A phenylalanine on a helix of the target, a putative bacterial pterin-4-alpha-carbinolamine dehydratase, is the landmark of this site. Nearby lie the rest of that helix's face, the edge of a β-sheet and some histidines.

The target sequence is: MSLADHKCIPCRGGVPPLPADRTQNLLQELGRGWALNAQGHLERLYTFKDFAQSLAFANKVGAVAEAEGHHPDLYVAWGKCTVEIWTHKINGLTESDFYLAAKADREFEPFRAGA

The starting minibinder, 94 residues long, is: GKKPNKEFVIVFPDEDGEGEIVIRLYVAPEDVDAFGFTEEDEREMREDLELHENRGRGYSPRQLRRLRRASRRLFRKFRRAGRRRLRRERRRRQ

Backbone model:
Amino acid sequence: MSLADHKCIPCRGGVPPLPADRTQNLLQELGRGWALNAQGHLERLYTFKDFAQSLAFANKVGAVAEAEGHHPDLYVAWGKCTVEIWTHKINGLTESDFYLAAKADREFEPFRAGA
Amino acid sequence: GKKPNKEFVIVFPDEDGEGEIVIRLYVAPEDVDAFGFTEEDEREMREDLELHENRGRGYSPRQLRRLRRASRRLFRKFRRAGRRRLRRERRRRQ
Repeated sequence: MSLADHKCIPCRGGVPPLPADRTQNLLQELGRGWALNAQGHLERLYTFKDFAQSLAFANKVGAVAEAEGHHPDLYVAWGKCTVEIWTHKINGLTESDFYLAAKADREFEPFRAGA
Repeated sequence: GKKPNKEFVIVFPDEDGEGEIVIRLYVAPEDVDAFGFTEEDEREMREDLELHENRGRGYSPRQLRRLRRASRRLFRKFRRAGRRRLRRERRRRQ
């Protein structure tokens, strides 16, 4: 079962953030240009040929986020969309952050056309 | 030398009314109109963000209803923007 096939689970507090070794294993499994930013959040930059594609991608990720009840920050610009993901309630990472990241990657597949 | 990106924020309360789901959009000034957010929408976004920032005691039932209605409406506009092609005919070729 790939990361993208798991349901995101709402965080109700009392869920500890992922330990460092678990985080690194999930990050390695995720791949595809994901990294932890300076604040320890998952972050990936996606690139496109124009603004219309950037916006279309951001819309698809937003729809996944709403359906899963787990959300990213989306930075949309001409030819670019950055997706930043973390679990706000614990100010850290949970498995759901990685599930959402994988779902965003899946939404990107049609935009990679030549892949 | 470029103008700063415009930020739009949509606040979604979670089911318990304690957490947040925030979609933050940075948009180049020349592309802002593609989203179709009005000044009234932006004012609502700012008010919703203030509600969220001051939620220390949680949201009241009235506040939850307001945020759920606002987020649904604003998110629909965001999704509709992805289907608009107004900019195709005048910008992408020039």

The binder's first helix rests against that phenylalanine, F51. Its second strand pairs with target L74 and V76, and its third helix covers the target's helical face from L55 to A63. Every structure and every effect on binding described here is computed rather than measured.

## D16→W

Upon D16→W, the complex is predicted to form about as readily as it does for the start. This binder loop position trades a salt bridge with target R12 for packing against target P10 and R12, while binder R85 reaches target F51. The exchange seems even, and the start remains the current lead.

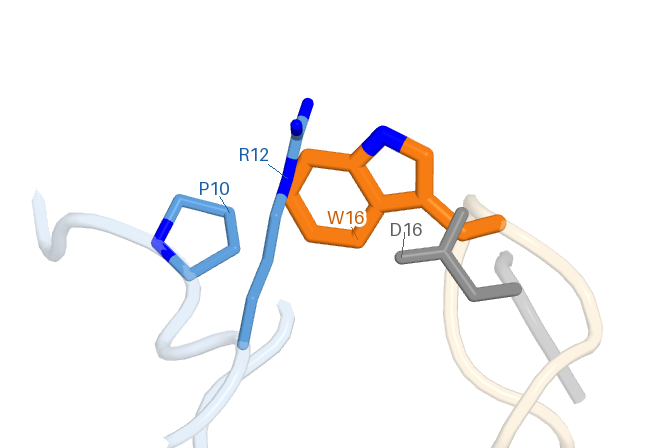
D16→W beside target P10 and R12, with the old side chain gray, the new one orange and target residues blue. Dashes in these pictures mark polar contacts in a single prediction; only those that persist from model to model count as bonds in the text.

## D31→R

The modelled interaction between the target and the D31→R mutant suffers. The aspartate, in the binder's first helix, lies against target F51, whereas the arginine mutant cannot be placed reliably. The extra length or reversed charge may be responsible, and D31 stays.

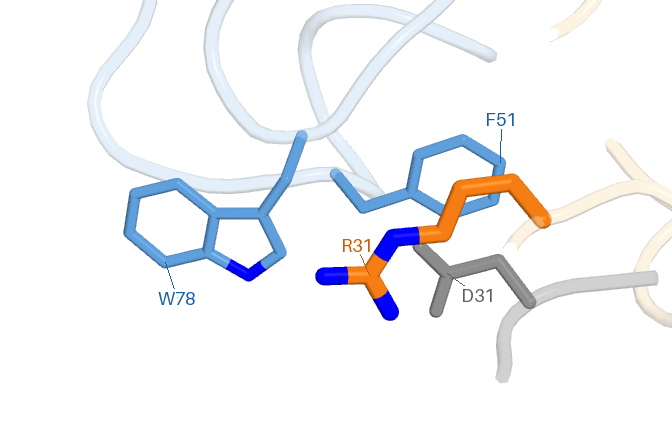
D31→R with target F51 and W78.

## I21→S

The I21→S mutant is expected to bind more avidly than the current lead. On the binder's second strand, isoleucine leans on target G69 and H71, and serine keeps the H71 contact. A small polar side chain probably suits this loop better, even though binder E89 now approaches the like-charged target D50. S21 is carried forward.

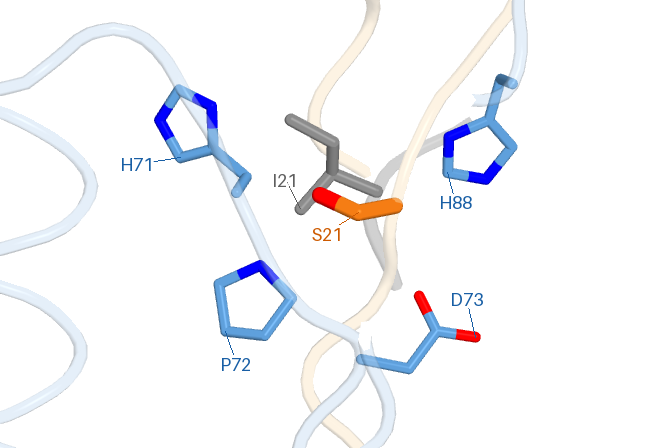
I21→S, with the old binder laid onto the new pose, near target H71, P72, D73 and H88.

## A81→V

Let's talk about A81→V. It leaves predicted binding essentially unchanged. The alanine, in the binder's third helix, only grazes target L55, and valine finds no lasting contact. Binder F78 also loses its backbone hydrogen bond to target N59, at no evident cost. The current lead keeps A81.

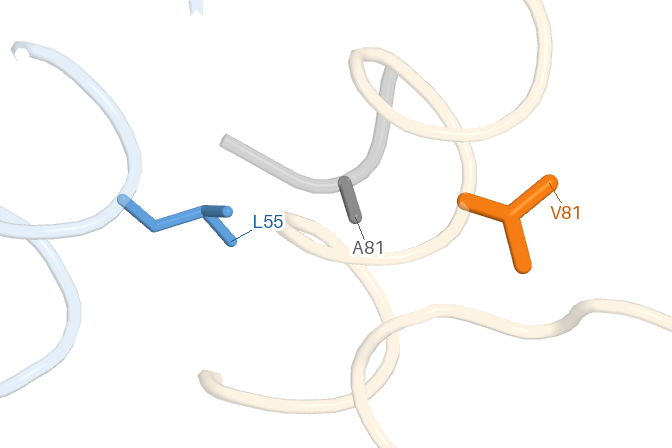
A81→V beside target L55.

## E20→S

With E20→S, the complex is predicted to form far more readily. This second-strand position gives up a backbone hydrogen bond to target H88, which serine merely brushes. The gains come in the adjoining binder loop: D14 now packs and hydrogen-bonds with target H88, and E18 forms a salt bridge with target K89. Removing the glutamate may let those acidic neighbours settle against the target. This mutant becomes the current lead.

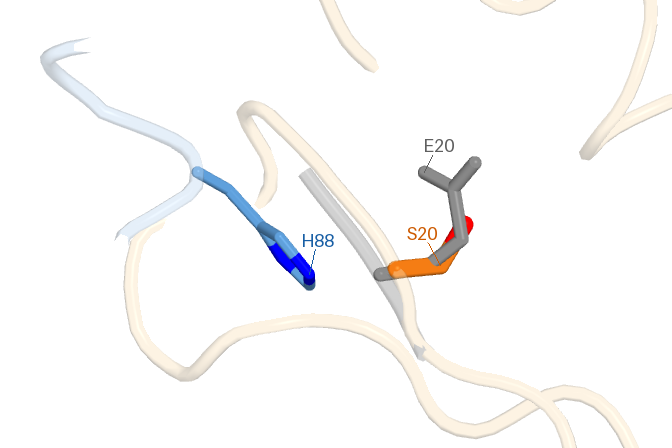
E20→S beside target H88.

## F78→M

The computed interaction benefits from F78→M. From the binder's third helix, either residue packs against target L55, A58 and N59 and makes a backbone hydrogen bond to N59. Elsewhere, binder F12 gains target E66 and H71, and binder E15 meets target G69. Binder V22 stops packing against target D73, and binder R79 loses a hydrogen bond to the backbone of target N59. Flexible methionine may allow the whole binder to seat better, and it joins S20 and S21 in the current lead.

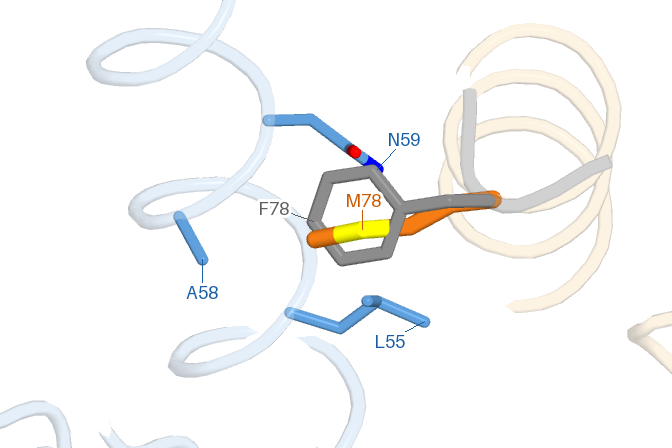
F78→M against target L55, A58 and N59.

## S21→I

The S21→I mutant is predicted to bind far less avidly than the current lead. By now the binder's serine packs against target H71 and hydrogen-bonds to both its backbone and target H88. Restoring isoleucine leaves no dependable model of the complex. Its branched hydrocarbon cannot make those bonds and probably crowds this polar spot, consistent with the earlier gain from serine. S21 stays.

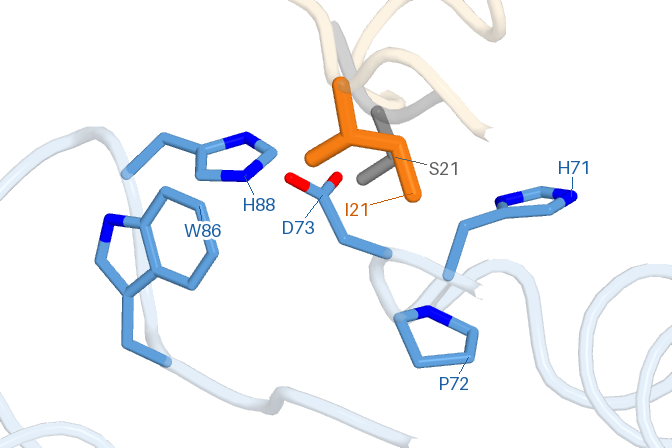
S21→I, laid onto the earlier design's pose, with target H71, P72, D73, W86 and H88.

## M78→Y

Now consider M78→Y. It hurts predicted binding badly. Methionine lies across target L55, A58 and N59, but with tyrosine the binder's placement becomes uncertain. Since phenylalanine also trails methionine, a rigid ring probably fits awkwardly here, and the hydroxyl may compound the problem. M78 is retained.

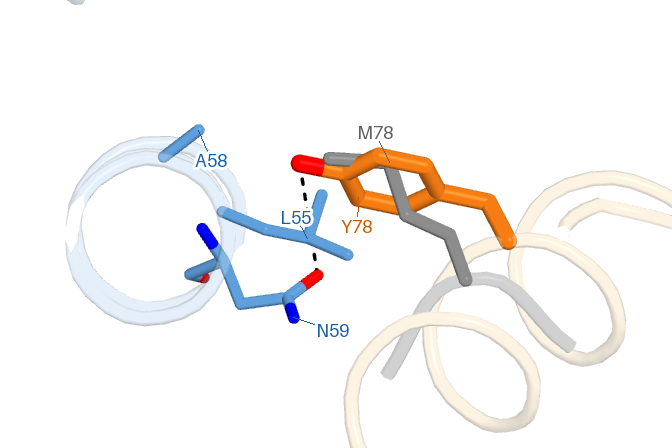
M78→Y with target L55, A58 and N59.

## Y26→D

Upon Y26→D, the modelled complex forms about as readily. This second-strand position loses its packing on target Y75 but still touches target A77 and pairs its backbone with target V76. Binder E15 also leaves target G69. The main chain appears to matter more here than the ring, and the current lead stands.

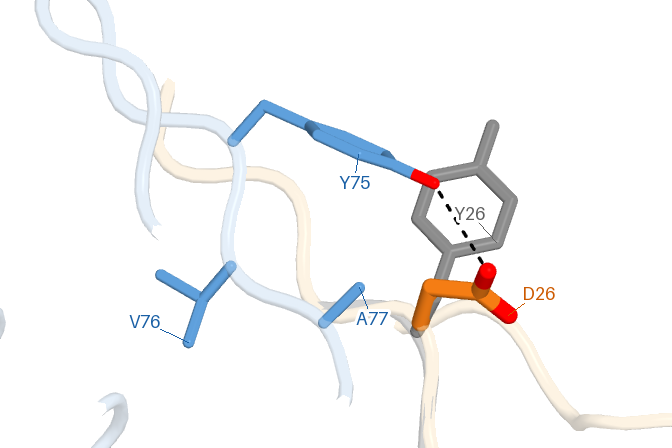
Y26→D along target Y75, V76 and A77.

## E89→P

The predicted interaction is largely unaffected by E89→P. Proline, late in the binder's third helix, removes the like-charge approach to target D50 and makes no stable contact itself. Binder S21 also loses its hydrogen bond to target H88. The repulsion may be minor, or its relief offset by proline's poor fit in a helix. The edit is not kept.

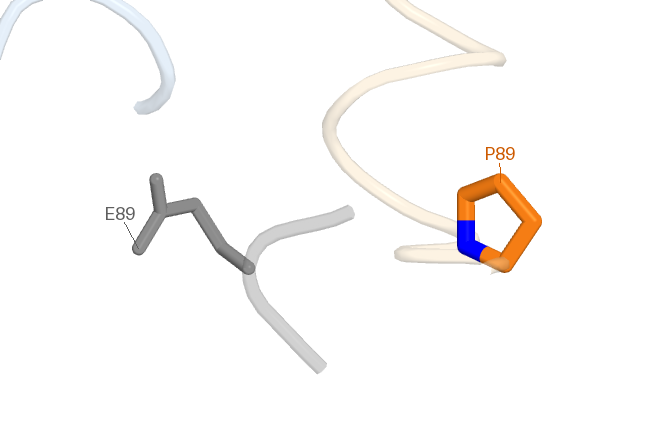
E89→P, with the old binder laid onto the new pose and no target residue close enough to draw.

## V22→W

The V22→W mutant is expected to bind about as well as the current lead. The binder's second strand keeps its backbone hydrogen bonds to target D73 and L74, and tryptophan adds packing on both, while the bond from binder S21 to target H88 drops out. The added bulk brings no net gain, so V22 stays.

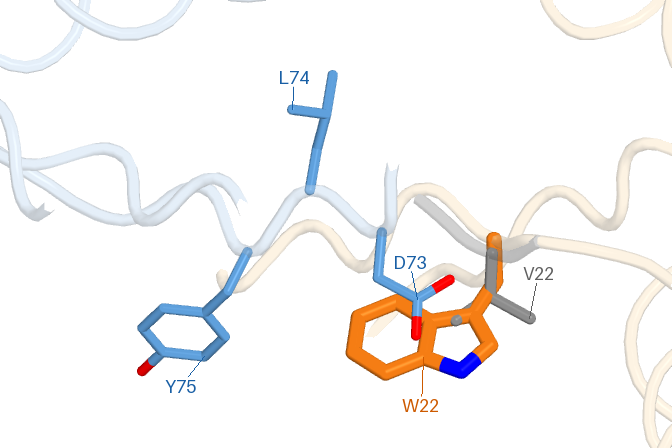
V22→W beside target D73, L74 and Y75.

## M78→L

Let's turn to M78→L. It weakens predicted binding. Leucine keeps the backbone hydrogen bond to target N59 and the packing on target L55, but no longer packs against A58 or N59. The shorter, branched side chain apparently cannot span the patch as methionine does, and the current lead keeps M78.

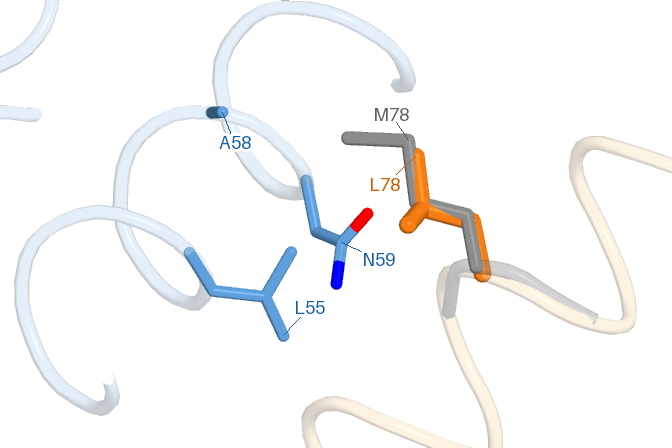
M78→L with target L55, A58 and N59.

## G82→W

With G82→W, the complex is predicted to form less readily. Glycine, a turn beyond M78 on the binder's third helix, only skims target L55 and N59. Tryptophan packs against both and against target A56, but binder D31 loses target F51. The large ring may wedge the partners apart, and G82 stays.

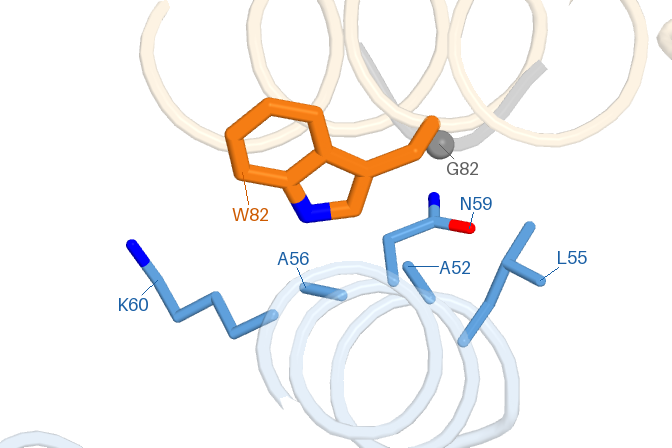
G82→W with target A52, L55, A56, N59 and K60.

## E15→Q

The modelled interaction between the target and the E15→Q mutant is much the same. Either side chain reaches from the binder's loop to target G69, suggesting that this contact has no need of a charge. The current lead is unchanged.

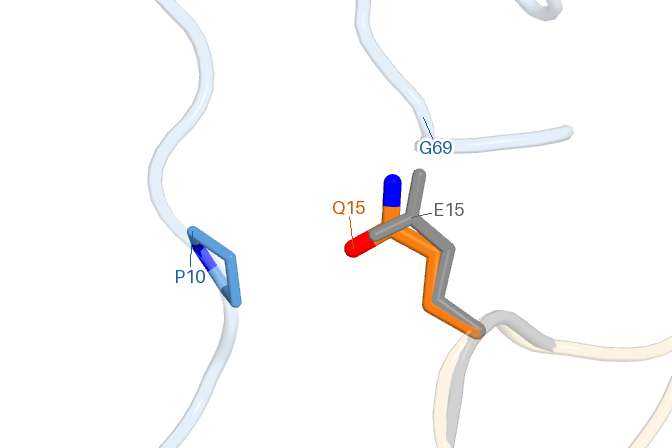
E15→Q near target P10 and G69.

## D31→E

The D31→E mutant is predicted to bind about as avidly as the current lead. Glutamate rests against target F51 just as aspartate does. Set beside the arginine result, this suggests that a little extra length is tolerable in an acidic side chain here. D31 is retained.

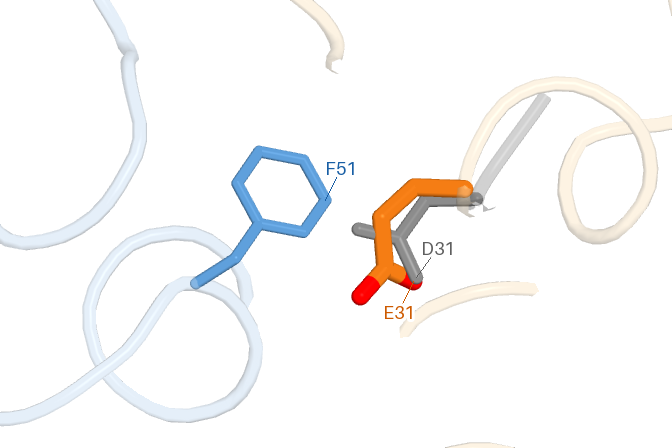
D31→E beside target F51.

## D14→T

Take D14→T next. It hurts computed binding. Threonine in the binder's loop still touches target H88 but lacks aspartate's hydrogen bond to it, and binder F12 slips off target E66. A carboxylate is probably the better partner for this histidine, so D14 stays.

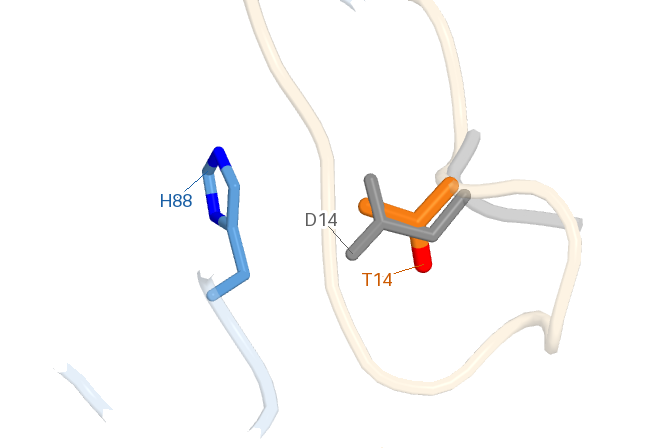
D14→T beside target H88.

## E15→S

Upon E15→S, the complex is expected to form about as readily as before. The shorter loop residue no longer holds contact with target G69, and binder S21 loses its hydrogen bond to target H88. Neither contact seems essential, and the edit is not carried forward.

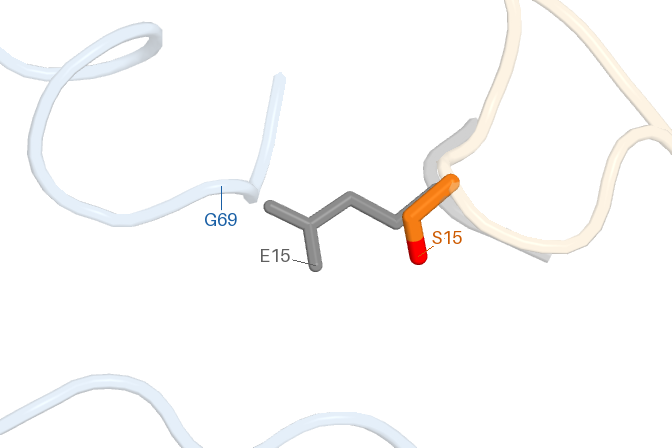
E15→S near target G69.

## What the target wants

The best design overall is E20→S + I21→S + F78→M, which has a confidently modelled interface and is predicted to bind far better than the start.

Its sequence is: GKKPNKEFVIVFPDEDGEGSSVIRLYVAPEDVDAFGFTEEDEREMREDLELHENRGRGYSPRQLRRLRRASRRLFRKMRRAGRRRLRRERRRRQ

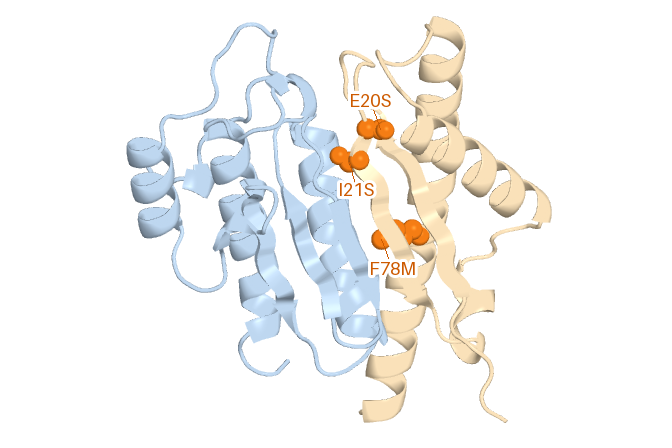
The whole final complex, with the target pale blue, the binder pale orange and the side chains that differ from the start as orange spheres.

The predictions favor a binder that extends the target's sheet, pairing the backbone of binder positions 22, 24 and 26 with target L74 and V76. Side-chain identity matters little in the edits tried at 22 and 26, as it does at binder positions 15, 16, 81 and 89.

Around target H71, H88 and K89, they favor small polar residues next to an acidic loop: serines at binder positions 20 and 21, D14 facing target H88, and D16 and E18 reaching target K89. Against the target's helix, they favor flexible methionine at binder position 78 and little bulk at 82, while binder V27, F35 and an acidic residue at 31 surround target F51.

The binder residues to avoid, on these predictions, are threonine at 14, glutamate at 20, isoleucine at 21, arginine at 31, tryptophan at 82, and leucine, phenylalanine or especially tyrosine at 78.